# Tuning a nanobody against a DUF493 domain protein

The starting design was a 121-residue nanobody with no clear place to sit: the modelling could not settle on how it met its target, a DUF493 domain-containing protein from Deferribacterales. All the structures and outcomes described here came from computation, and none was checked at the bench.

Target sequence: MEYPARFTYKMMGDDTESFRDSVNAVFVMKEVLETQERKSSSGKYVSISVTVDVEDYRELRSIYEMISQIEGLKYHL

Starting nanobody: DVQLQESGGGSVQAGGSLTLSCTASGLTYNSNFMGWYRQAPGKERELIATILRNGLAVYKDSVQGRFIITRDNTGDNTKSTVTLQMNRLKPEDTAVYYCNTLRGSREPDTWGQGTRVTVSS

Co-folded model of the target and the binder:
């Protein structure tokens, strides 16, 4: 992958304000290019996609590491 | 009862260094993310550095490479000590510095008194 690269992180977790706040905190210092939310039909979960420019592989990995520590996260891509 | 106490501020000449310290206790939301904010005269408070419980740190471009955030968790979530080592200080770094948790784009509900840093040319 050539850098800088435009990357979309997809995270699924509990449909709670706490989960949304944690997702936003991961990207607080990045210029967010796009955000999309999609709620599950049951209303239990939400999928949040965040698109940012990533400057190098170290940054891409560090964002994944922060995502992995989000409370309420079910999975991420 | 959230308690935030910042210390270590002072006056220093440009090019100098300072180490700020923060003790945070009683946190009521996502304590995995801690950060340092600063508020310069006439400006909005801005987040300049953040650190996760595992020590992973991210910085605003204006301080990247000059400031180092570190964190010491004493074994539970009720207390955290966060440190900001500030090197090669510039007059533009003059501000009151605050620590807190991160709550996405929302401002935290409670703030400490902060610690004043003055950098003279």
């Amino acid at each position: 992958m050539e850098y800088p690269a435009r990357f979309t992180y997809k995270m699924m977790g509990d449909d709670t304000e706490s989960f949304r706040d944690s997702v936003n905190a991961v990207f607080v210092m990045k210029e967010v290019l796009e955000t999309q939310e999609r709620k599950s039909s049951s209303g239990k979960y939400v999928s949040i996609s965040v698109t940012v420019d990533v400057e190098d592989y170290r940054e891409l990995r560090s964002i994944y590491e922060m995502i992995s520590q989000i409370e309420g996260l079910k999975y991420h891509l | 009862d959230v308690q935030l106490q910042e210390s270590g501020g002072g006056s220093v000449q440009a090019g100098g260094s300072l180490t700020l310290s923060c003790t945070a206790s009683g946190l009521t939301y996502n304590s995995n993310f801690m950060g340092w904010y600063r508020q310069a005269p006439g400006k909005e408070r801005e987040l300049i550095a953040t650190i996760l419980r595992n020590g992973l740190a991210v910085y605003k471009d204006s301080v990247q490479g000059r400031f180092i955030i570190t964190r010491d968790n004493t074994g539970d979530n009720t207390k955290s000590t966060v440190t900001l080592q500030m090197n090669r200080l510039k007059p533009e770094d003059t501000a009151v510095y605050y620590c807190n948790t991160l709550r996405g784009s929302r401002e935290p509900d409670t703030w400490g008194q902060g610690t004043r840093v003055t950098v003279s040319s």

Residues are numbered sequentially along each chain, without an antibody numbering scheme. Each variant carried a single swap in the nanobody and was compared with the parent sequence, meaning the best design up to that point.

## 1. Asn54 to Glu

Swapping Asn54 to Glu in CDR2 gave a predicted loss. The swap replaced a neutral amide with a longer, negatively charged side chain. Neither version docked convincingly, so the loss could not be traced to a contact, and the starting design remained the parent.

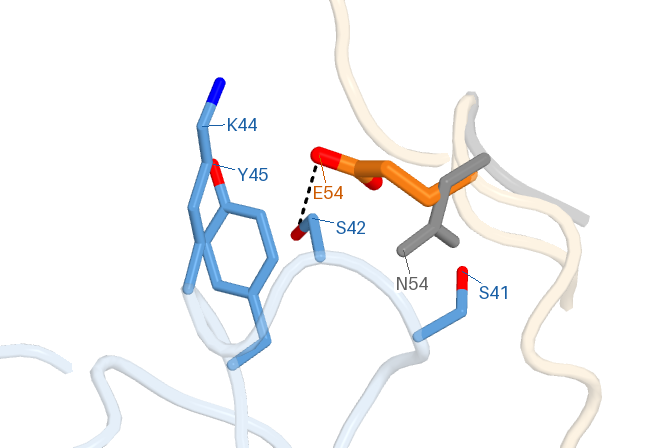
Asn54 to Glu near target Ser41, Ser42, Lys44 and Tyr45, with the old binder overlaid on the new pose, the old side chain gray, the new one orange and target residues blue. The close-ups each come from a single predicted structure, whose polar contacts are dashed; the description keeps to bonds found in a majority of the models.

## 2. Gly104 to Lys

Gly104 to Lys, in CDR3, left predicted affinity about where it was. A long, positive side chain in place of glycine did not resolve how the nanobody sat, and the swap was not kept.

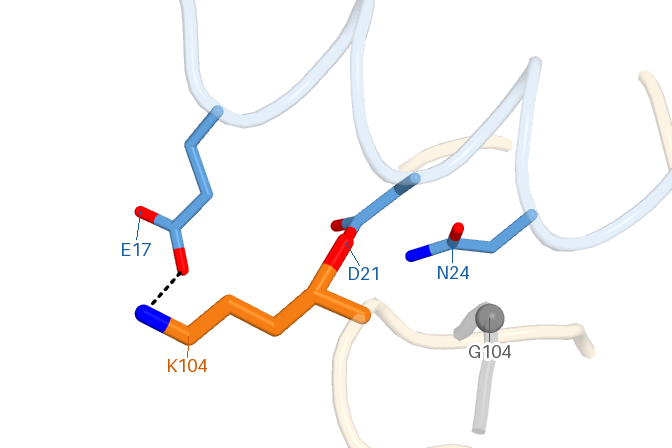
Gly104 to Lys, with the old binder overlaid on the new pose, beside target Glu17, Asp21 and Asn24.

## 3. Phe33 to Ile

The CDR1 swap Phe33 to Ile was predicted to be harmless, though no improvement. Where the parent had no dependable placement, Ile33 rested against Ala25 in a target helix. An aliphatic side chain is a reasonable partner for alanine's methyl group, but the parent stood.

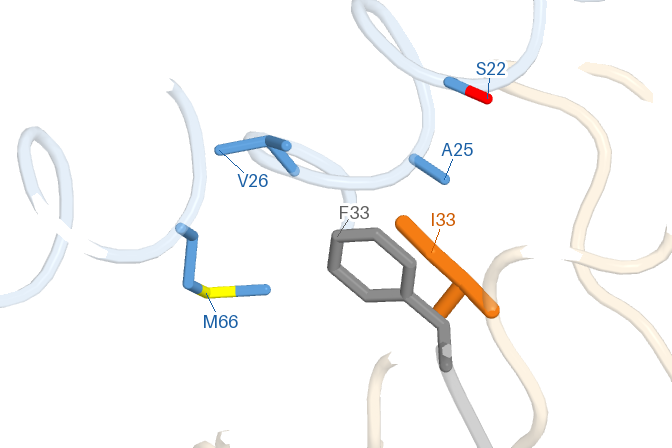
Phe33 to Ile with target Ser22, Ala25, Val26 and Met66.

## 4. Val58 to Ile

With Val58 to Ile in CDR2, the design ranked about the same. The slightly larger side chain lay against target Met66, a sensible hydrophobic pairing that brought no evident advantage. Valine stayed.

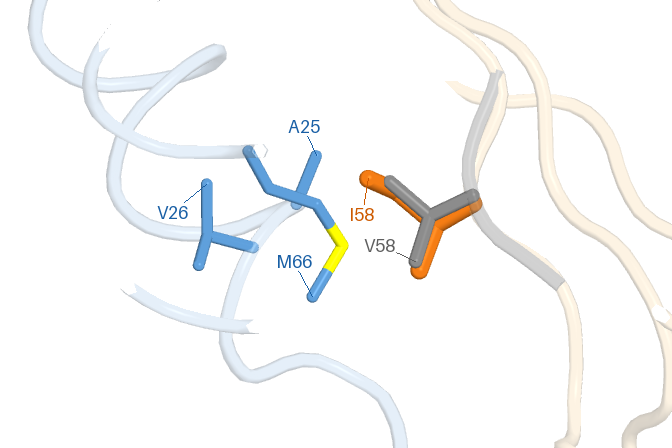
Val58 to Ile, with the old binder overlaid on the new pose, near target Ala25, Val26 and Met66.

## 5. Asn30 to Phe

Asn30 to Phe in CDR1 produced neither a predicted gain nor a loss. The new ring found no consistent partner on the target, which may be why its hydrophobic surface added nothing. It was set aside.

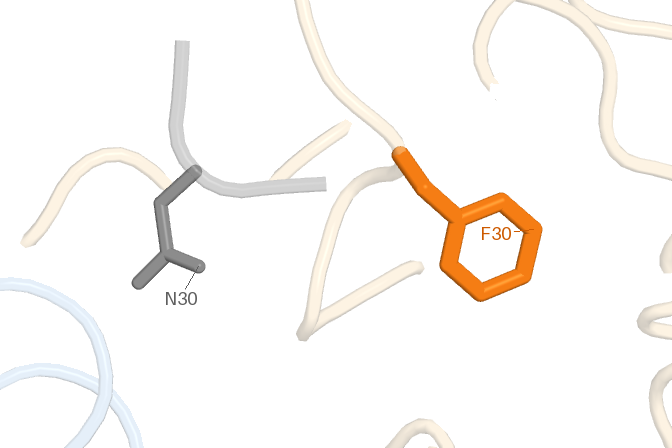
Asn30 to Phe, with the old binder overlaid on the new pose and no target residue near enough to draw.

## 6. Arg103 to Gln

Predicted affinity hardly moved on swapping Arg103 to Gln. This removed a positive charge from CDR3, but with the docking uncertain both before and after, it said little about what that charge could do. Arginine was retained.

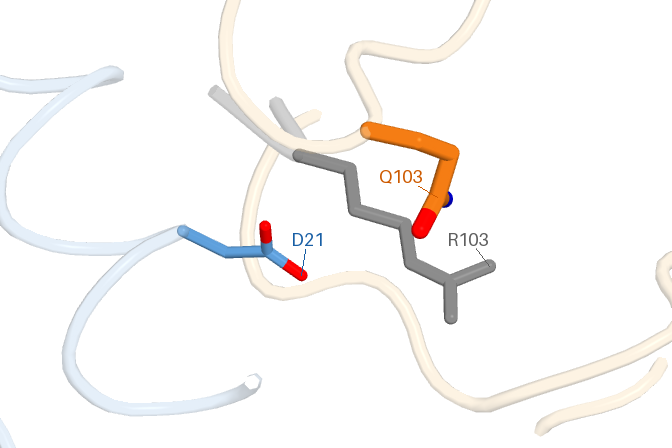
Arg103 to Gln beside target Asp21.

## 7. Thr50 to Ala

Thr50 to Ala, in CDR2, was predicted to be neutral. Trimming away the hydroxyl and a methyl group left the placement unresolved, and the parent was unchanged.

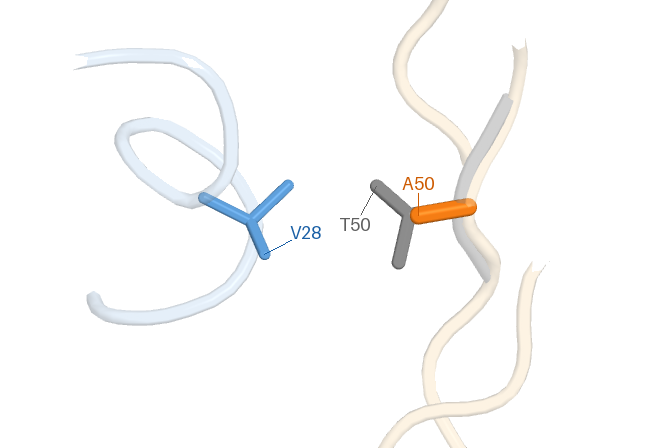
Thr50 to Ala, with the old binder overlaid on the new pose, near target Val28.

## 8. Leu56 to Tyr

The Leu56 to Tyr variant ranked level with the parent. Tyrosine offered CDR2 a ring and a hydroxyl, yet no reliable binding arrangement emerged, so leucine remained.

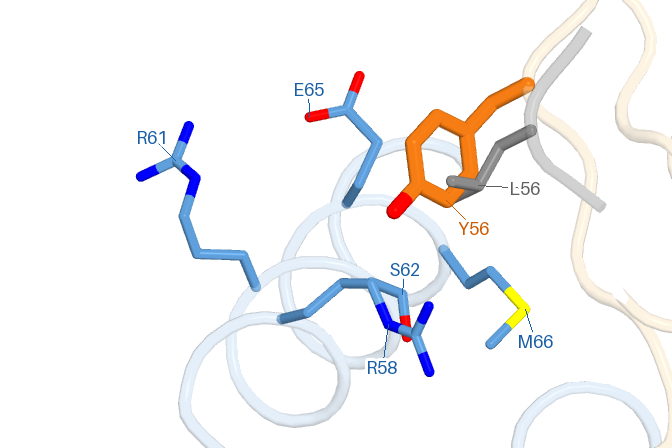
Leu56 to Tyr with target Arg58, Arg61, Ser62, Glu65 and Met66.

## 9. Val58 to Tyr

Val58 to Tyr made no appreciable difference to predicted affinity. The nanobody still lacked a settled position, and the swap was dropped. Neither aliphatic nor aromatic bulk had paid off at this CDR2 site.

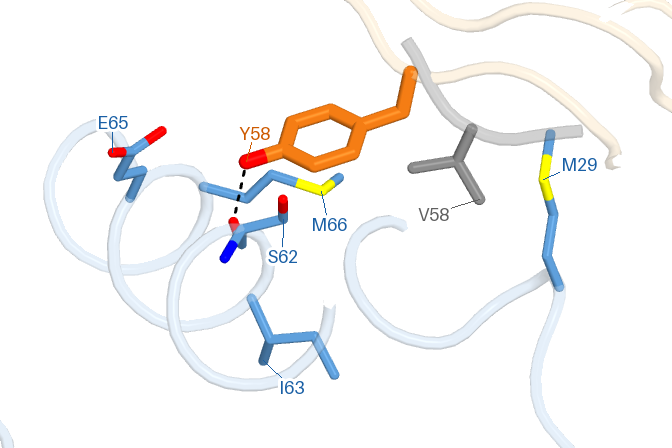
Val58 to Tyr with target Met29, Ser62, Ile63, Glu65 and Met66.

## 10. Ser105 to Asp

Ser105 to Asp in CDR3 brought a predicted gain and became part of the parent sequence. The nanobody now had a defined placement, although Asp105 itself only brushed target Asn24 and Val28. Such light contact does not explain the gain; the aspartate may have acted indirectly, by influencing the shape of the loop.

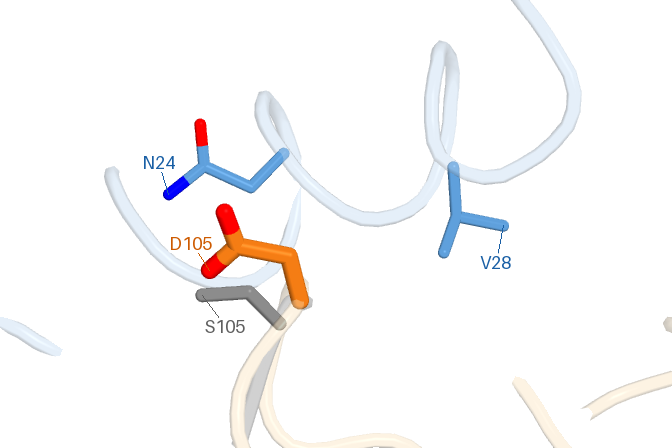
Ser105 to Asp with target Asn24 and Val28.

## 11. Gly104 to His

Predicted affinity fell with Gly104 to His. In the parent, the glycine's backbone had hydrogen-bonded to the backbone of target Asp21. Histidine instead lay against target Asn24 and hydrogen-bonded to it, and the whole nanobody shifted.

Binder Asn32 lost its hydrogen bond to the Gln69 backbone, Leu52 came off Gln69, and Leu102 came off Ala25. The local contact apparently cost more elsewhere than it returned, and this variant was not carried forward.

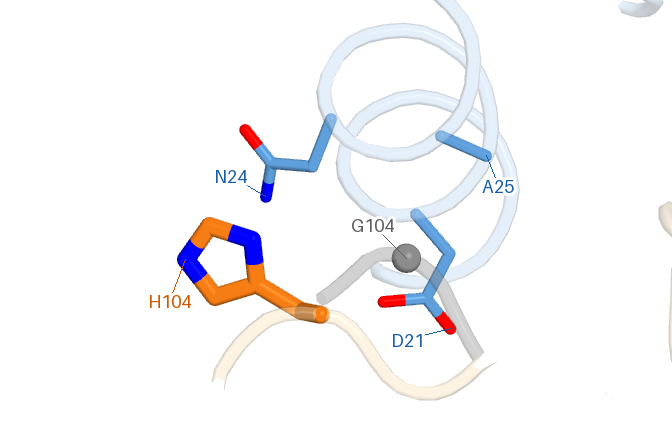
Gly104 to His with target Asp21, Asn24 and Ala25.

## 12. Asn32 to Ser

Asn32 to Ser, in CDR1, was predicted to be harmful. The asparagine had hydrogen-bonded to the backbone of target Gln69, whereas serine merely grazed Glu71. Serine is polar too, but was probably too short to make the same bond. Asn32 stayed.

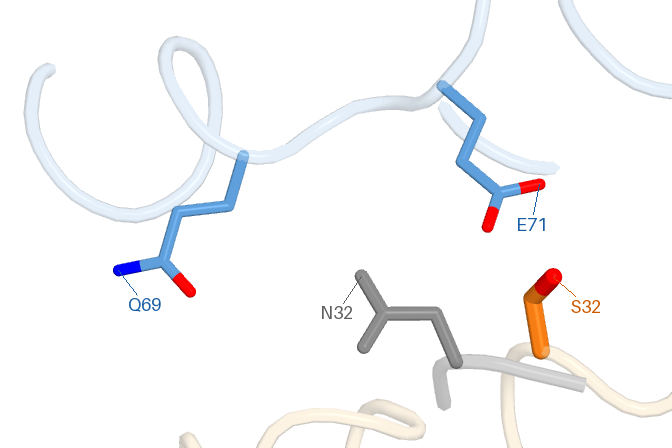
Asn32 to Ser with target Gln69 and Glu71.

## 13. Phe33 to Val

Swapping Phe33 to Val was predicted to be helpful, and the variant became the parent, with Asp105 retained. The phenylalanine had covered target Ser22, Ala25 and Val26. The smaller valine sat against Asp21 and Ala25, and the nanobody repositioned.

Binder Asn32 traded its hydrogen bond to the Gln69 backbone for one to Ser22, while Asn54 took up a bond to that backbone. Leu52 moved from Met66 and Gln69 onto Ser22. Removing the ring plausibly let CDR1 and CDR2 seat more comfortably on the helices. Size alone may not be the whole story, since isoleucine here had been neutral, albeit in a parent without Asp105.

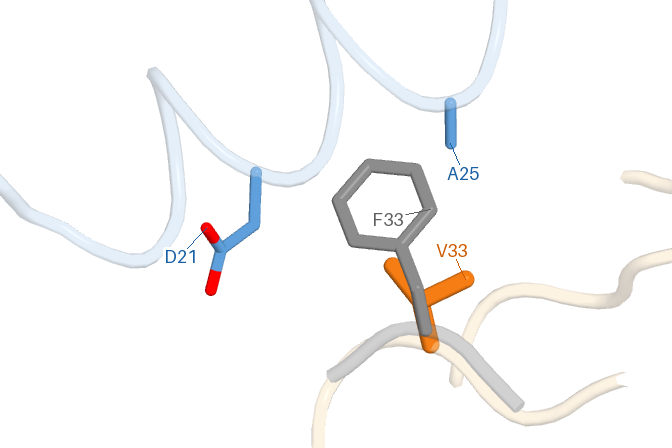
Phe33 to Val, with the old binder overlaid on the new pose, beside target Asp21 and Ala25.

## 14. Leu102 to Pro

Leu102 to Pro in CDR3 caused a large predicted loss and was discarded. Leucine had made only glancing contact with target Val28, yet with proline the model could no longer place the nanobody reliably. Proline restricts the backbone and lacks an amide hydrogen, so it may have distorted the loop as well as removing leucine's hydrophobic reach.

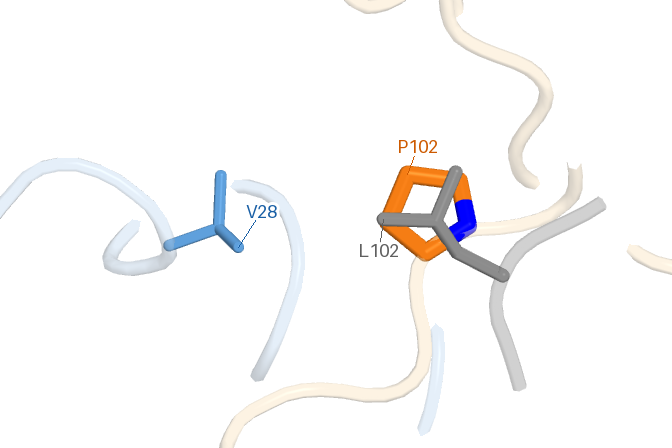
Leu102 to Pro near target Val28.

## 15. Arg53 to Leu

The design ranked worse with Arg53 to Leu in CDR2. Arginine had formed a salt bridge with Glu71, in a target loop, while leucine kept no regular contact with the target. Losing the charge pair was the likely cause, and Arg53 was kept.

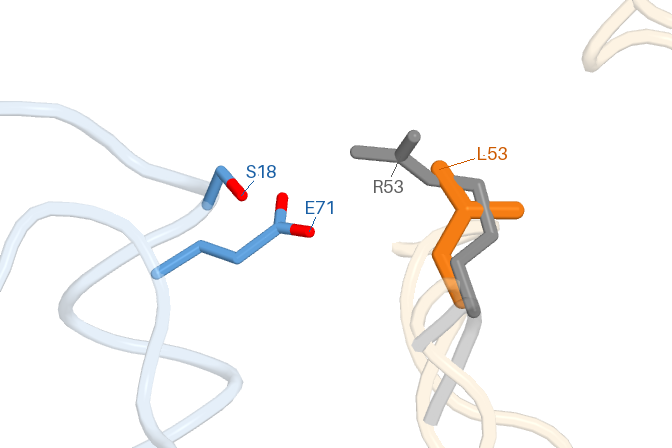
Arg53 to Leu with target Ser18 and Glu71.

## 16. Leu102 to Ile

Leu102 to Ile lowered predicted affinity. Leucine's light touch on target Val28 gave way to an equally light one on Asp21, which hardly accounts for the result. Isoleucine is similarly hydrophobic but branches next to the backbone, so, taken with proline, it suggested that shape and backbone freedom mattered here. Leucine remained.

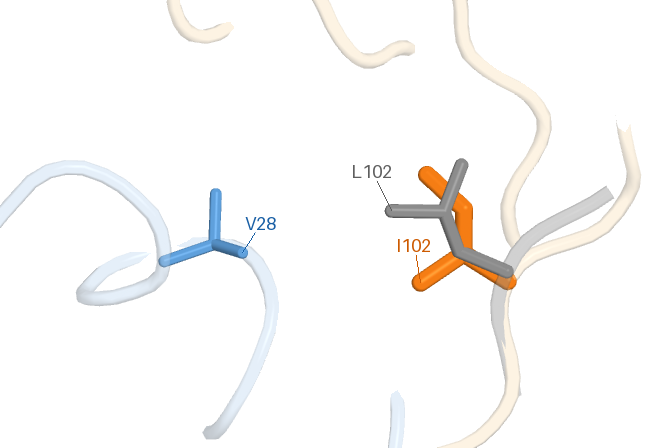
Leu102 to Ile near target Val28.

## 17. Asn54 to Tyr

Predicted affinity fell sharply on swapping Asn54 to Tyr. The asparagine's hydrogen bond to the backbone of target Gln69 was replaced by packing against Glu71, and binder Asn32 also lost its bond to Ser22. The bulky ring seemed to disturb polar contacts beyond its own position, and it was not adopted.

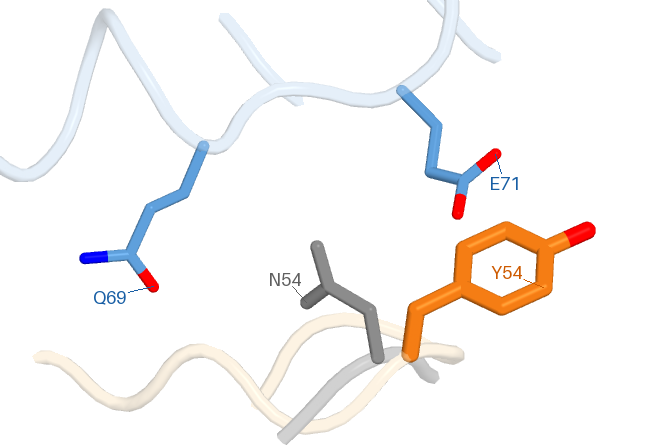
Asn54 to Tyr with target Gln69 and Glu71.

## 18. Asn54 to Gly

Asn54 to Gly gave a predicted loss, leaving the parent in place. The bond to the target's Gln69 backbone disappeared, and glycine scarcely reached Glu71. With both a larger and a smaller residue ranking worse in this parent, the compact, hydrogen-bonding amide itself appeared to be what counted.

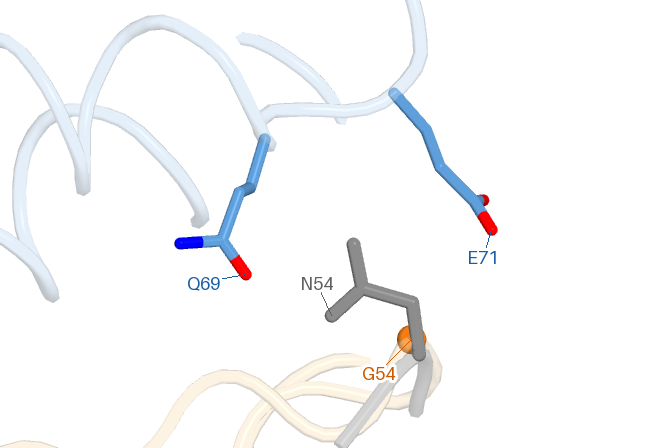
Asn54 to Gly with target Gln69 and Glu71.

## 19. Gly104 to His

Gly104 to His, now made in the parent containing Val33, gave a large predicted gain and was kept. Glycine had offered a backbone hydrogen bond to target Asp21. Histidine preserved it, added a hydrogen bond to Glu17, and packed against Arg20, Asp21 and Asn24. A flat, polar ring is well suited to such a stretch of charged and polar side chains.

Its neighbours engaged as well: binder Leu102 packed against Ala25 and Val28, and Arg103 formed a salt bridge with Asp21. The same swap had ranked worse in variant 11, whose parent differed only in having Phe33. Valine presumably set the nanobody at an angle where histidine could fit without dislodging other contacts.

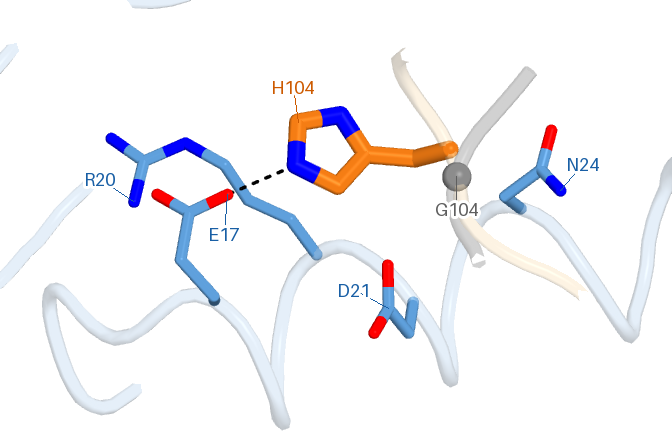
Gly104 to His with target Glu17, Arg20, Asp21 and Asn24.

## The resulting design

Variant 19 was the best overall, combining Ser105 to Asp, Phe33 to Val and Gly104 to His. It ranked far better than the start, and its interface was predicted with confidence.

Final nanobody: DVQLQESGGGSVQAGGSLTLSCTASGLTYNSNVMGWYRQAPGKERELIATILRNGLAVYKDSVQGRFIITRDNTGDNTKSTVTLQMNRLKPEDTAVYYCNTLRHDREPDTWGQGTRVTVSS

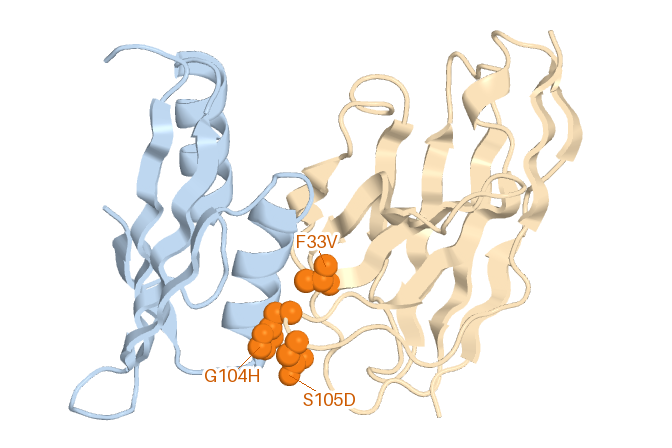
The whole final complex, with the target pale blue, the binder pale orange and side chains that differ from the start as orange spheres.

## What this target wants from a binder

The predictions favor a binder that lies along the target helix from Glu17 to Val28, with polar groups at the Glu17 end and hydrophobic ones toward Val28. Target Asp21 was the hub, hydrogen-bonded by binder Tyr29 and the His104 backbone and paired with Arg103. Position 104 did best with histidine, provided position 33 held the small valine against Asp21 and Ala25. Position 32 suited asparagine, which in the final model bonded to target Ser18 and Ser22.

Farther along, the predictions favor leucine at binder position 102, covering Ala25 and Val28. Framework Leu47 rested on target Val28 and Met29, and Lys60 on Met29, though neither was varied. In CDR2, Leu52 sat on Ser22 and Leu56 on Met66 and Gln69, while position 54 preferred asparagine bonded to the Gln69 backbone. Arginine was better than leucine at 53, although its salt bridge with Glu71 was not among the final contacts. Asp105 had helped when introduced, but ended up near the like charge of target Glu17, so it may not be ideal.

The models argue against proline or isoleucine at 102, serine at 32, and tyrosine, glycine or glutamate at 54. They also caution against judging a swap independently of its parent: histidine at 104 was predicted to be harmful alongside Phe33 and strongly helpful alongside Val33.